# An antibody Fv against bacterial ribosomal protein uS17

The binder covers a patch of uS17, a protein of the small ribosomal subunit, where several strands and their neighbouring loops mix charged and hydrophobic side chains. All structures and binding effects here are model predictions, and experiments might show otherwise.

Target: MPESTTSADDTAAEIAEDRPARKVREGIVTSNGMDKTVAVSFTQQVSHRAYTKAVRRTKRLYVHDEENTLNVGDRVRVVETRPLSKNKRWRLLEILERAR

Starting design: VH: QVQLVQSGAEVRKPGASVTVSCKTSGYLLNTLAIVWVRQAPGQGLEWMGVIYLHDGDTYFAQKFKGRVTLTRDTSTSTVFMELSSLRSDDTAIYYCARIGFSIINGYSYYYFEFWGQGTLVTVSS VL: DIVMTQSPLSLPVTPGEAASISCRSSQSLLARYGINALDWYLQKPGQSPQLLIYLGSNLHTGVPHRFSGSGSGTEFTLKISRVEAEDVGVYYCMQSYGDPTFGQGTKVEIK

Folding the sequences together gives this model.
Amino acid sequence: MPESTTSADDTAAEIAEDRPARKVREGIVTSNGMDKTVAVSFTQQVSHRAYTKAVRRTKRLYVHDEENTLNVGDRVRVVETRPLSKNKRWRLLEILERAR
Amino acid sequence: QVQLVQSGAEVRKPGASVTVSCKTSGYLLNTLAIVWVRQAPGQGLEWMGVIYLHDGDTYFAQKFKGRVTLTRDTSTSTVFMELSSLRSDDTAIYYCARIGFSIINGYSYYYFEFWGQGTLVTVSS
Amino acid sequence: DIVMTQSPLSLPVTPGEAASISCRSSQSLLARYGINALDWYLQKPGQSPQLLIYLGSNLHTGVPHRFSGSGSGTEFTLKISRVEAEDVGVYYCMQSYGDPTFGQGTKVEIK
């Protein structure tokens, strides 16, 4: 059973070698004005190279939304895919909560 | 209670095509993907491909590329598997299955969680 | 493709006895964080396959605790501590490390 939902940034860059596991992120849809694409923001802790202190950083992901069904404020879980365009490397895994 | 209900048995001649449908219970966007697996009479299981239901993206086993097409209709929560250029050795029971997943330390791992009842496709001259 | 090899292929058992089924893979199935990409499925007579154990050792919801999965890397075992009549059928292992492939199946039947 997993004990942690904390996502560490894996700087090993060996993603192509770990075929059965795909990175998962949770975040909030912050933009849906583009056709078939939404922006999702998430926060992660990263280790700073100079010392072991964790640093919080907010990042944006561009997620494919083929049917334009995601709304700003939706809480979503997304999974890493092959690049769909220069900036689109993520697929919707599930909608955790719809915005109201 | 997740259910996958498949269309009924089909008989085809060699060279024809067949389409099998798989209707999922519940809302389609709560399902990451549907896989297709077949089983020839008296034989084991063989994975054919996957369709991701939100974006319609597909990926196929090499053996079936060019002959299998997977599509979905989100309004009816139904996926379709079409197999073309049928041969007698395509006689099999075709199953759809819903992918389940576990998320461990920010990575997803999948398994075939719920299966349809199967659809017999018989290819004979 | 990753080749999955099961043994035995036929396993007659007496009710109440233990049963053990082996599954070997042609390469390691050990993924990140110690997760083995190996599942077990049961196909009862006349039925579709059903998930028993996922990712090495996790029991699927509703599966009796007499079933257990163990092993890592290239060797895996499904055990039934006390076989019941409802456990008859064909057991398949499947790997999800690469493109999914199944073992040949092990037919468990009451003798």
């Amino acid at each position: 059973m997993p004990e942690s939902t904390t996502s560490a940034d894996d700087t090993a860059a060996e993603i192509a070698e770990d075929r059965p596991a795909r990175k998962v992120r949770e975040g909030i849809v912050t933009s849906n004005g583009m056709d078939k694409t939404v922006a999702v923001s998430f926060t992660q802790q990263v280790s700073h190279r100079a010392y072991t202190k964790a640093v919080r950083r907010t990042k944006r992901l561009y997620v494919h939304d083929e049917e334009n069904t995601l709304n700003v404020g939706d809480r979503v879980r997304v999974v890493e895919t092959r690049p769909l365009s220069k900036n689109k490397r993520w697929r919707l895994l599930e909608i955790l909560e719809r915005a109201r | 209670q997740v259910q996958l209900v498949q269309s009924g048995a089909e008989v085809r001649k060699p060279g024809a095509s067949v389409t099998v449908s798989c209707k999922t219970s519940g809302y389609l966007l709560n399902t990451l993907a549907i896989v297709w697996v077949r089983q020839a009479p008296g034989q084991g299981l063989e994975w054919m491909g996957v369709i991701y239901l939100h974006d319609g993206d597909t990926y196929f086993a090499q053996k079936f590329k060019g002959r299998v097409t997977l599509t979905r209709d989100t309004s009816t929560s139904t996926v379709f598997m079409e197999l073309s250029s049928l041969r007698s050795d395509d006689t099999a029971i075709y199953y759809c299955a819903r992918i389940g997943f576990s998320i461990i330390n920010g990575y997803s791992y999948y398994y075939f969680e719920f299966w349809g009842q199967g659809t017999l496709v018989t290819v004979s001259s | 493709d990753i080749v999955m090899t099961q043994s035995p292929l036929s396993l007659p058992v007496t009710p109440g006895e233990a049963a053990s089924i082996s599954c070997r893979s042609s390469q390691s199935l050990l993924a990140r964080y110690g997760i083995n990409a190996l599942d077990w499925y049961l196909q009862k007579p006349g039925q579709s396959p059903q998930l028993l154990i996922y990712l090495g050792s996790n029991l699927h919801t509703g599966v009796p605790h007499r079933f257990s999965g163990s092993g890592s890397g290239t060797e895996f075992t499904l055990k039934i501590s006390r076989v019941e009549a409802e456990d008859v059928g064909v057991y398949y292992c499947m790997q999800s490390y690469g493109d999914p492939t199944f073992g040949q199946g092990t037919k468990v039947e009451i003798k």

Numbering is sequential along each chain. Binder residues are marked VH or VL, and unmarked residues are the target's. Each variant is built from, and compared with, the best design so far.

Variant 1. The swaps are VH N105L and VL Y97N. VH N105, in CDR-H3, has no lasting contact, while VL Y97, in CDR-L3, rests on P20. The predicted outcome for binding is a decline. No reliable pose emerges, though losing an aromatic ring against proline is a plausible cost.

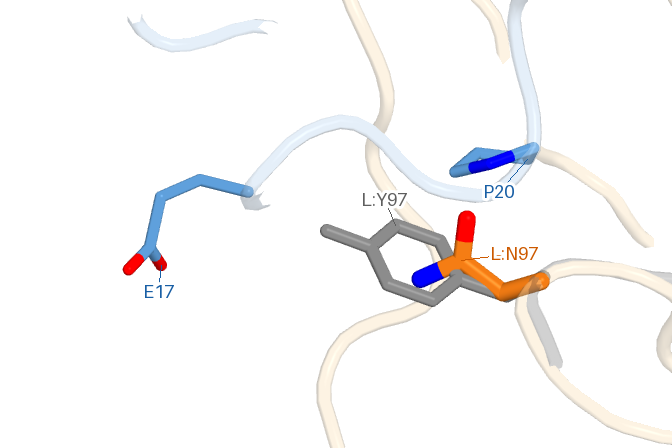
VL Y97N near E17 and P20, laid onto the earlier pose, with the old side chain gray, the new one orange and target residues blue. The close-ups each come from a single predicted structure, whose polar contacts are dashed; the text follows the consensus of the predictions, so the two can differ.

Variant 2. VH Y52E/D57G alters CDR-H2, where the tyrosine lies against R91 and the aspartate forms a salt bridge with it. This variant is expected to bind more weakly. Its placement is uncertain, but the new glutamate may not make up for the lost ring and salt bridge.

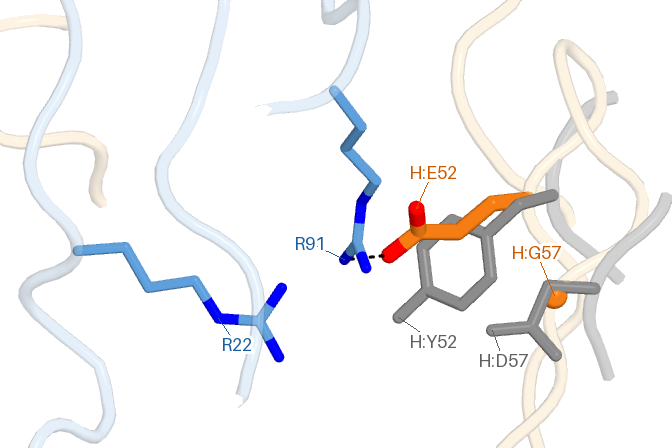
VH Y52E/D57G with R22 and R91.

Variant 3. VH N105D/S108H changes the free asparagine and a CDR-H3 serine whose backbone hydrogen-bonds to that of R22. Predicted affinity goes down. No dependable pose is found; histidine may be too bulky where the backbones meet.

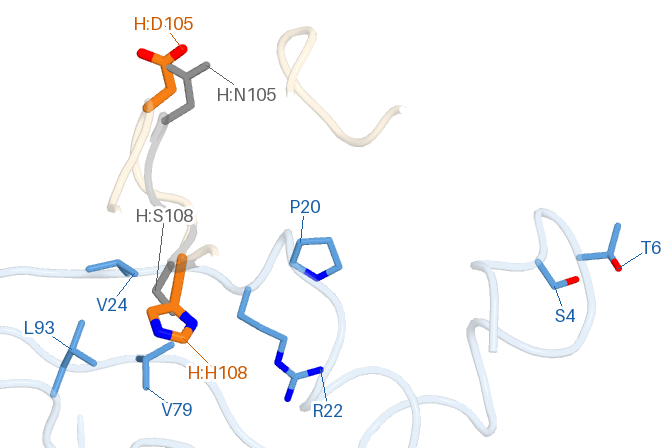
VH N105D/S108H with P20, R22, V24 and V79.

Variant 4. VH Y107F/Y109V comes with VL A31D. VH Y107 lies along A21, R22 and K23, VH Y109 touches A21, and VL A31, in CDR-L1, touches P20. The computed change in binding is a large decrease. The pose is unresolved, so a lost hydroxyl, a lost ring and a charge beside proline all remain suspects.

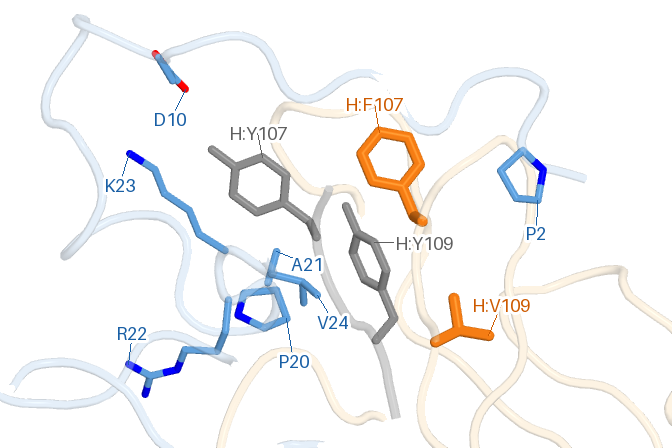
VH Y107F/Y109V, laid onto the earlier pose, with P20, A21, R22 and K23.

Variant 5. VH H54F/D55V edits CDR-H2. The histidine hydrogen-bonds to D65 and touches L92, while the aspartate meets H64 and pairs with R91. The predicted outcome is a steep decline. No trustworthy pose results, but neither hydrophobic side chain could keep those polar bonds.

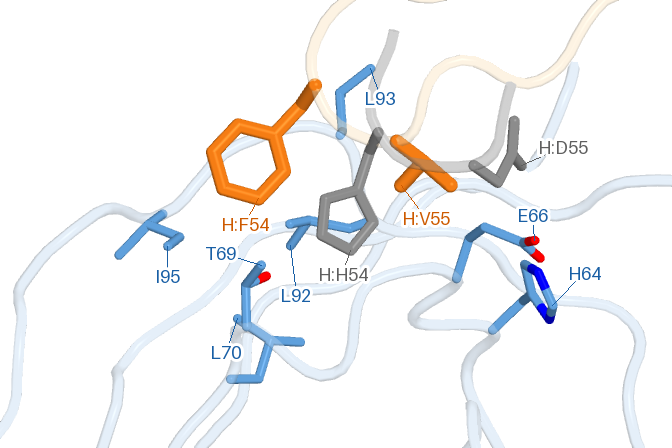
VH H54F/D55V with H64, E66, L92 and L93.

Variant 6. VH G56V/F101Y replaces a CDR-H2 glycine with no regular contact and a CDR-H3 phenylalanine lying against L93 and E94. This variant is expected to bind more strongly, and both swaps are carried forward. In a shifted pose, VH V56 reaches E66, while VH Y101 stays on L93 and hydrogen-bonds to E94. Tyrosine seems suited to neighbouring hydrophobic and acidic residues, although either swap could supply the gain.

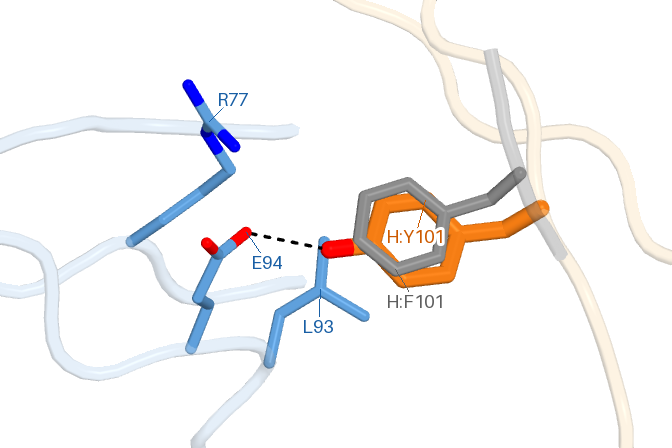
VH F101Y with R77, L93 and E94.

Variant 7. VH Y107H/S108D changes the tyrosine along A21 to K23 and the serine, whose side chain now also bonds to the R22 backbone. Predicted affinity falls sharply. The binder has no clear placement; a smaller ring and a charge beside the paired backbones may both be unfavorable.

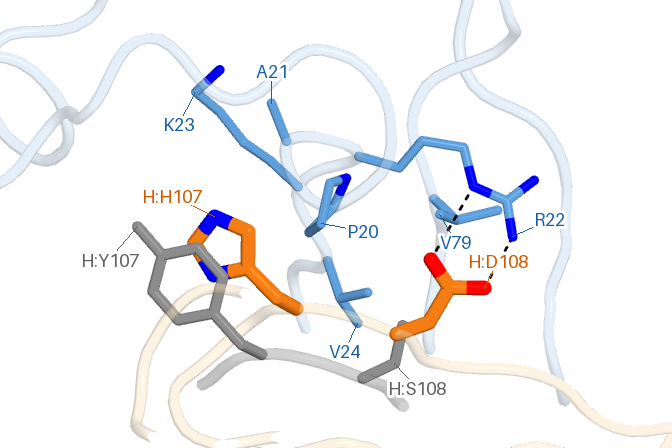
VH Y107H/S108D with A21, R22, K23 and V24.

Variant 8. VH Y52H/Y101N replaces the ring against R91 and the ring spanning L93 and E94. Modelled binding shows a large decrease. The pose moves, and VH H52 hydrogen-bonds to R91, but VH N101 only grazes L93 and misses E94. VL R32 gains contact with A21, while VH S108 loses its side-chain bond. The new contacts apparently cannot repay the lost aromatic surface.

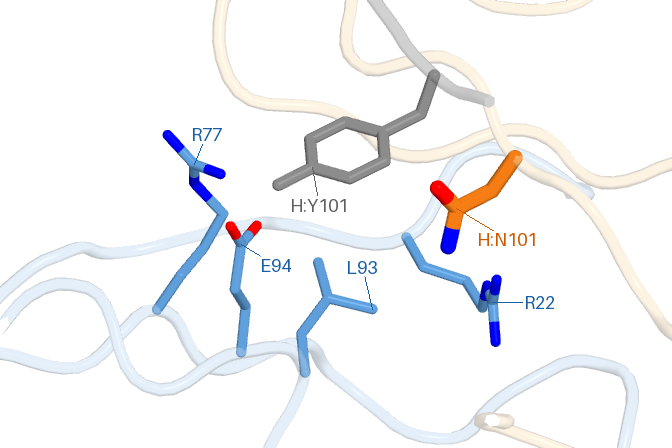
VH Y101N with R77, L93 and E94.

Variant 9. VH S108A/Y109F comes with VL S96P. The VH serine bonds to R22, the tyrosine touches A21, and the VL serine brushes P20. The predicted outcome is an improvement, and all three swaps are kept. VH A108 preserves the backbone bond, suggesting that the serine hydroxyl is dispensable. VH F109 and VL P96 make no lasting contact, and VL Y97 now reaches R19. These contacts do not clearly explain the gain.

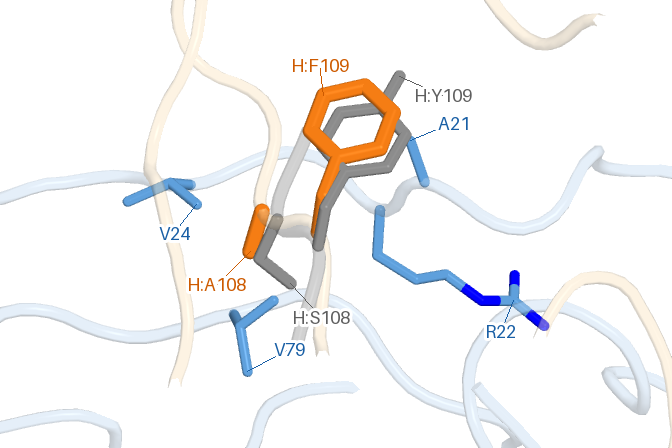
VH S108A/Y109F with A21, R22, V24 and V79.

Variant 10. VH Y52L/Y107Q exchanges the tyrosines against R91 and along A21 to K23. This variant is expected to bind far more weakly. No credible pose is found, perhaps because neither replacement offers a flat face to the long arginine and lysine side chains.

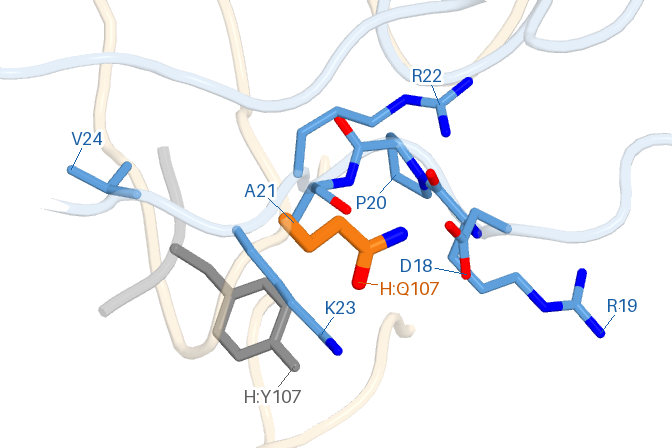
VH Y107Q, laid onto the earlier pose, with A21, R22 and K23.

Variant 11. In VH L32D/D57P/I99T, the CDR-H1 leucine touches R91 and L93, the aspartate pairs with R82 and R91 and touches L84, and the isoleucine has no steady partner. Predicted affinity drops steeply. VH D32 forms a salt bridge with R91, VH P57 keeps only L84, and VH T99 stays free. As the pose shifts, VH H54 loses D65 and VH V56 loses E66. The new charge pair probably cannot offset a disturbed CDR-H2.

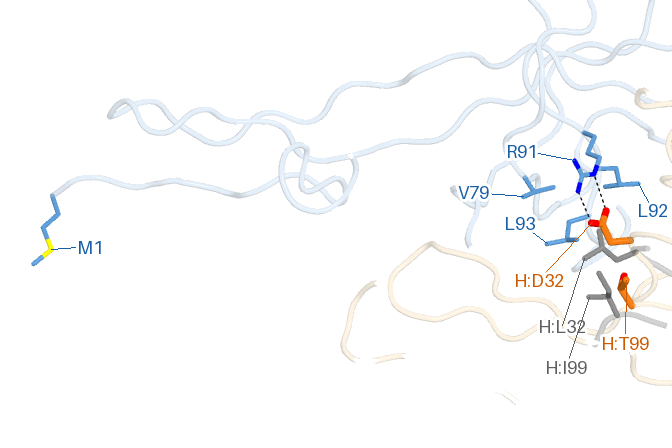
VH L32D/I99T with V79, R91, L92 and L93.

Variant 12. VH D55E/G106S comes with VL R32P. The aspartate touches H64 and L84 and pairs with R91, the glycine bonds to the V24 backbone, and the arginine pairs with D18. Computed binding decreases. In the altered pose, the R91 and V24 bonds survive, but VH E55 leaves L84 and VL P32 touches only A21. VL Y97 loses R19, and VL D99 approaches D18. Trading attraction for repulsion at D18 is a likely cause.

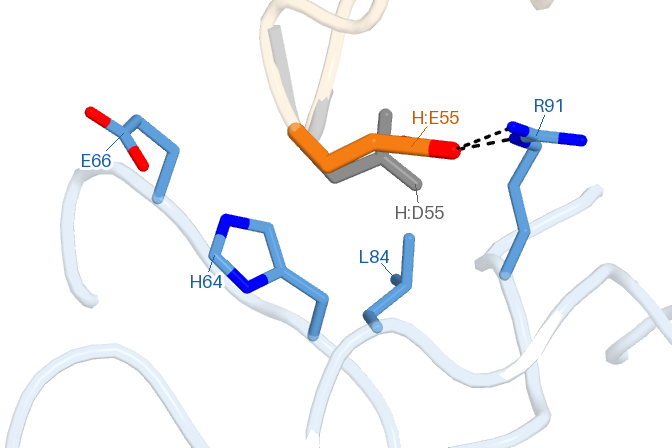
VH D55E with H64, E66, L84 and R91.

Variant 13. VH Y52M and VL G98Q replace the ring on R91 and a CDR-L3 glycine without steady contacts. The predicted outcome is a large decline. VH M52 still touches R91 and VL Q98 finds no partner, but the binder moves, parting VH L32 from R91 and loosening VH H54 against D65. Flexible methionine may brace this region less well than a ring.

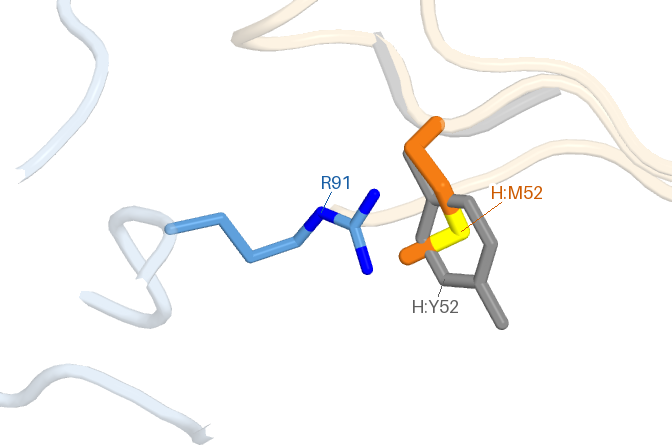
VH Y52M with R91, the old binder laid onto the new pose.

Variant 14. VH Y52W/G106M comes with VL P96T, changing the ring on R91, the glycine bonded to V24 and a proline with no regular contact. Binding is expected to be on par with the best design so far, which is retained. VH W52 and VH M106 keep their predecessors' contacts, and VL T96 stays free. The pose shifts, and VH Y101 gains a hydrogen bond to R77, while VH L32 loses R91 and VL Y97 loses R19. Tryptophan seems an acceptable ring, and the V24 bond evidently needs no glycine.

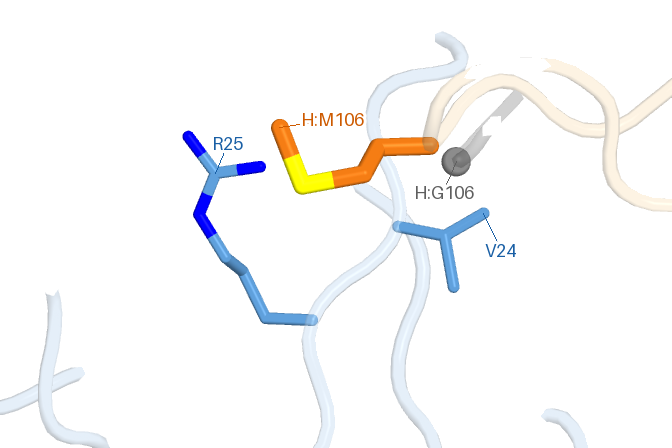
VH G106M with V24 and R25.

Variant 15. VH Y27V/I99L comes with VL D99S. The CDR-H1 tyrosine skims T69, and the other two have no steady contacts. Predicted affinity goes down. The pose changes and none of the new residues engages the target, so the contacts leave the decline unexplained.

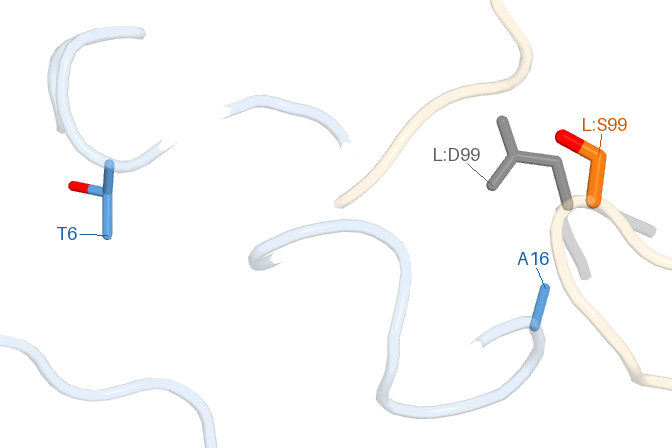
VL D99S with T6 and A16.

Variant 16. VL P96S/Y97W/G98D alters CDR-L3, where the tyrosine touches and hydrogen-bonds to R19 and its neighbours have no steady partners. Computed binding increases, and these swaps are kept. In a shifted pose, VL W97 spans E17, R19 and P20, VL D98 forms salt bridges with R19 and R82, and the restored VL S96 brushes P20. VH F109 and VL A37 also meet P20, and VL R32 settles against D18. A broader ring and a complementary charge probably work together, though neither is tried alone.

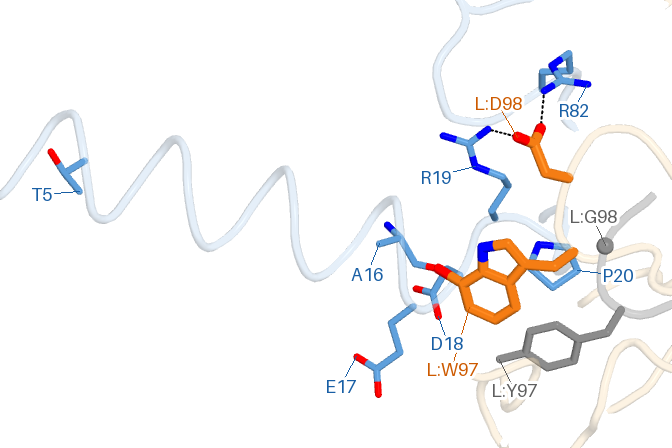
VL Y97W/G98D with E17, R19, P20 and R82.

Variant 16 is the best design overall, with a confidently modelled interface and far stronger predicted binding than the start. It carries VH G56V/F101Y/S108A/Y109F and VL Y97W/G98D.

Final design: VH: QVQLVQSGAEVRKPGASVTVSCKTSGYLLNTLAIVWVRQAPGQGLEWMGVIYLHDVDTYFAQKFKGRVTLTRDTSTSTVFMELSSLRSDDTAIYYCARIGYSIINGYAFYYFEFWGQGTLVTVSS VL: DIVMTQSPLSLPVTPGEAASISCRSSQSLLARYGINALDWYLQKPGQSPQLLIYLGSNLHTGVPHRFSGSGSGTEFTLKISRVEAEDVGVYYCMQSWDDPTFGQGTKVEIK

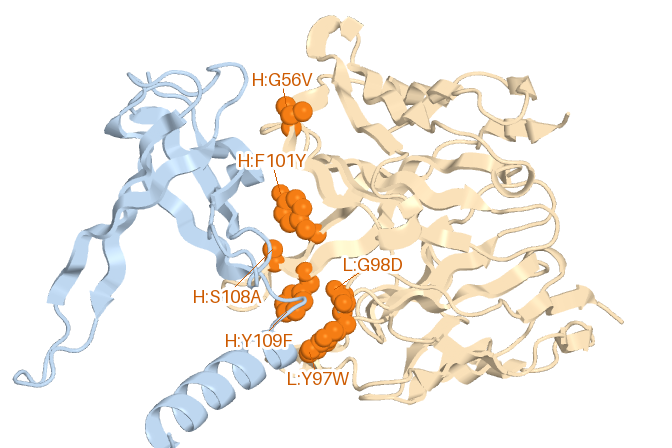
The final complex, with the target pale blue, the binder pale orange and side chains that differ from the start as orange spheres.

What the predictions favor is best read by region, and cautiously, since every variant combines swaps. Around R91, they favor a large aromatic at VH 52, aspartates at VH 55 and VH 57, and VH H54 bonded to D65. Next door, leucine at VH 32 and tyrosine at VH 101 cover L93, with the tyrosine's hydroxyl reaching E94.

Along A21 to V24, they favor backbone hydrogen bonds from VH 106 and VH 108, tyrosine at VH 107, and a small neutral residue at VH 108. Around E17 to P20, they favor a broad ring at VL 97, arginine at VL 32 facing D18, and an acid at VL 98 between R19 and R82.

The predictions argue against shrinking the contacting rings, stripping polar groups from CDR-H2, placing bulk or charge at VH 108, or leaving D18 beside an acid without its arginine partner.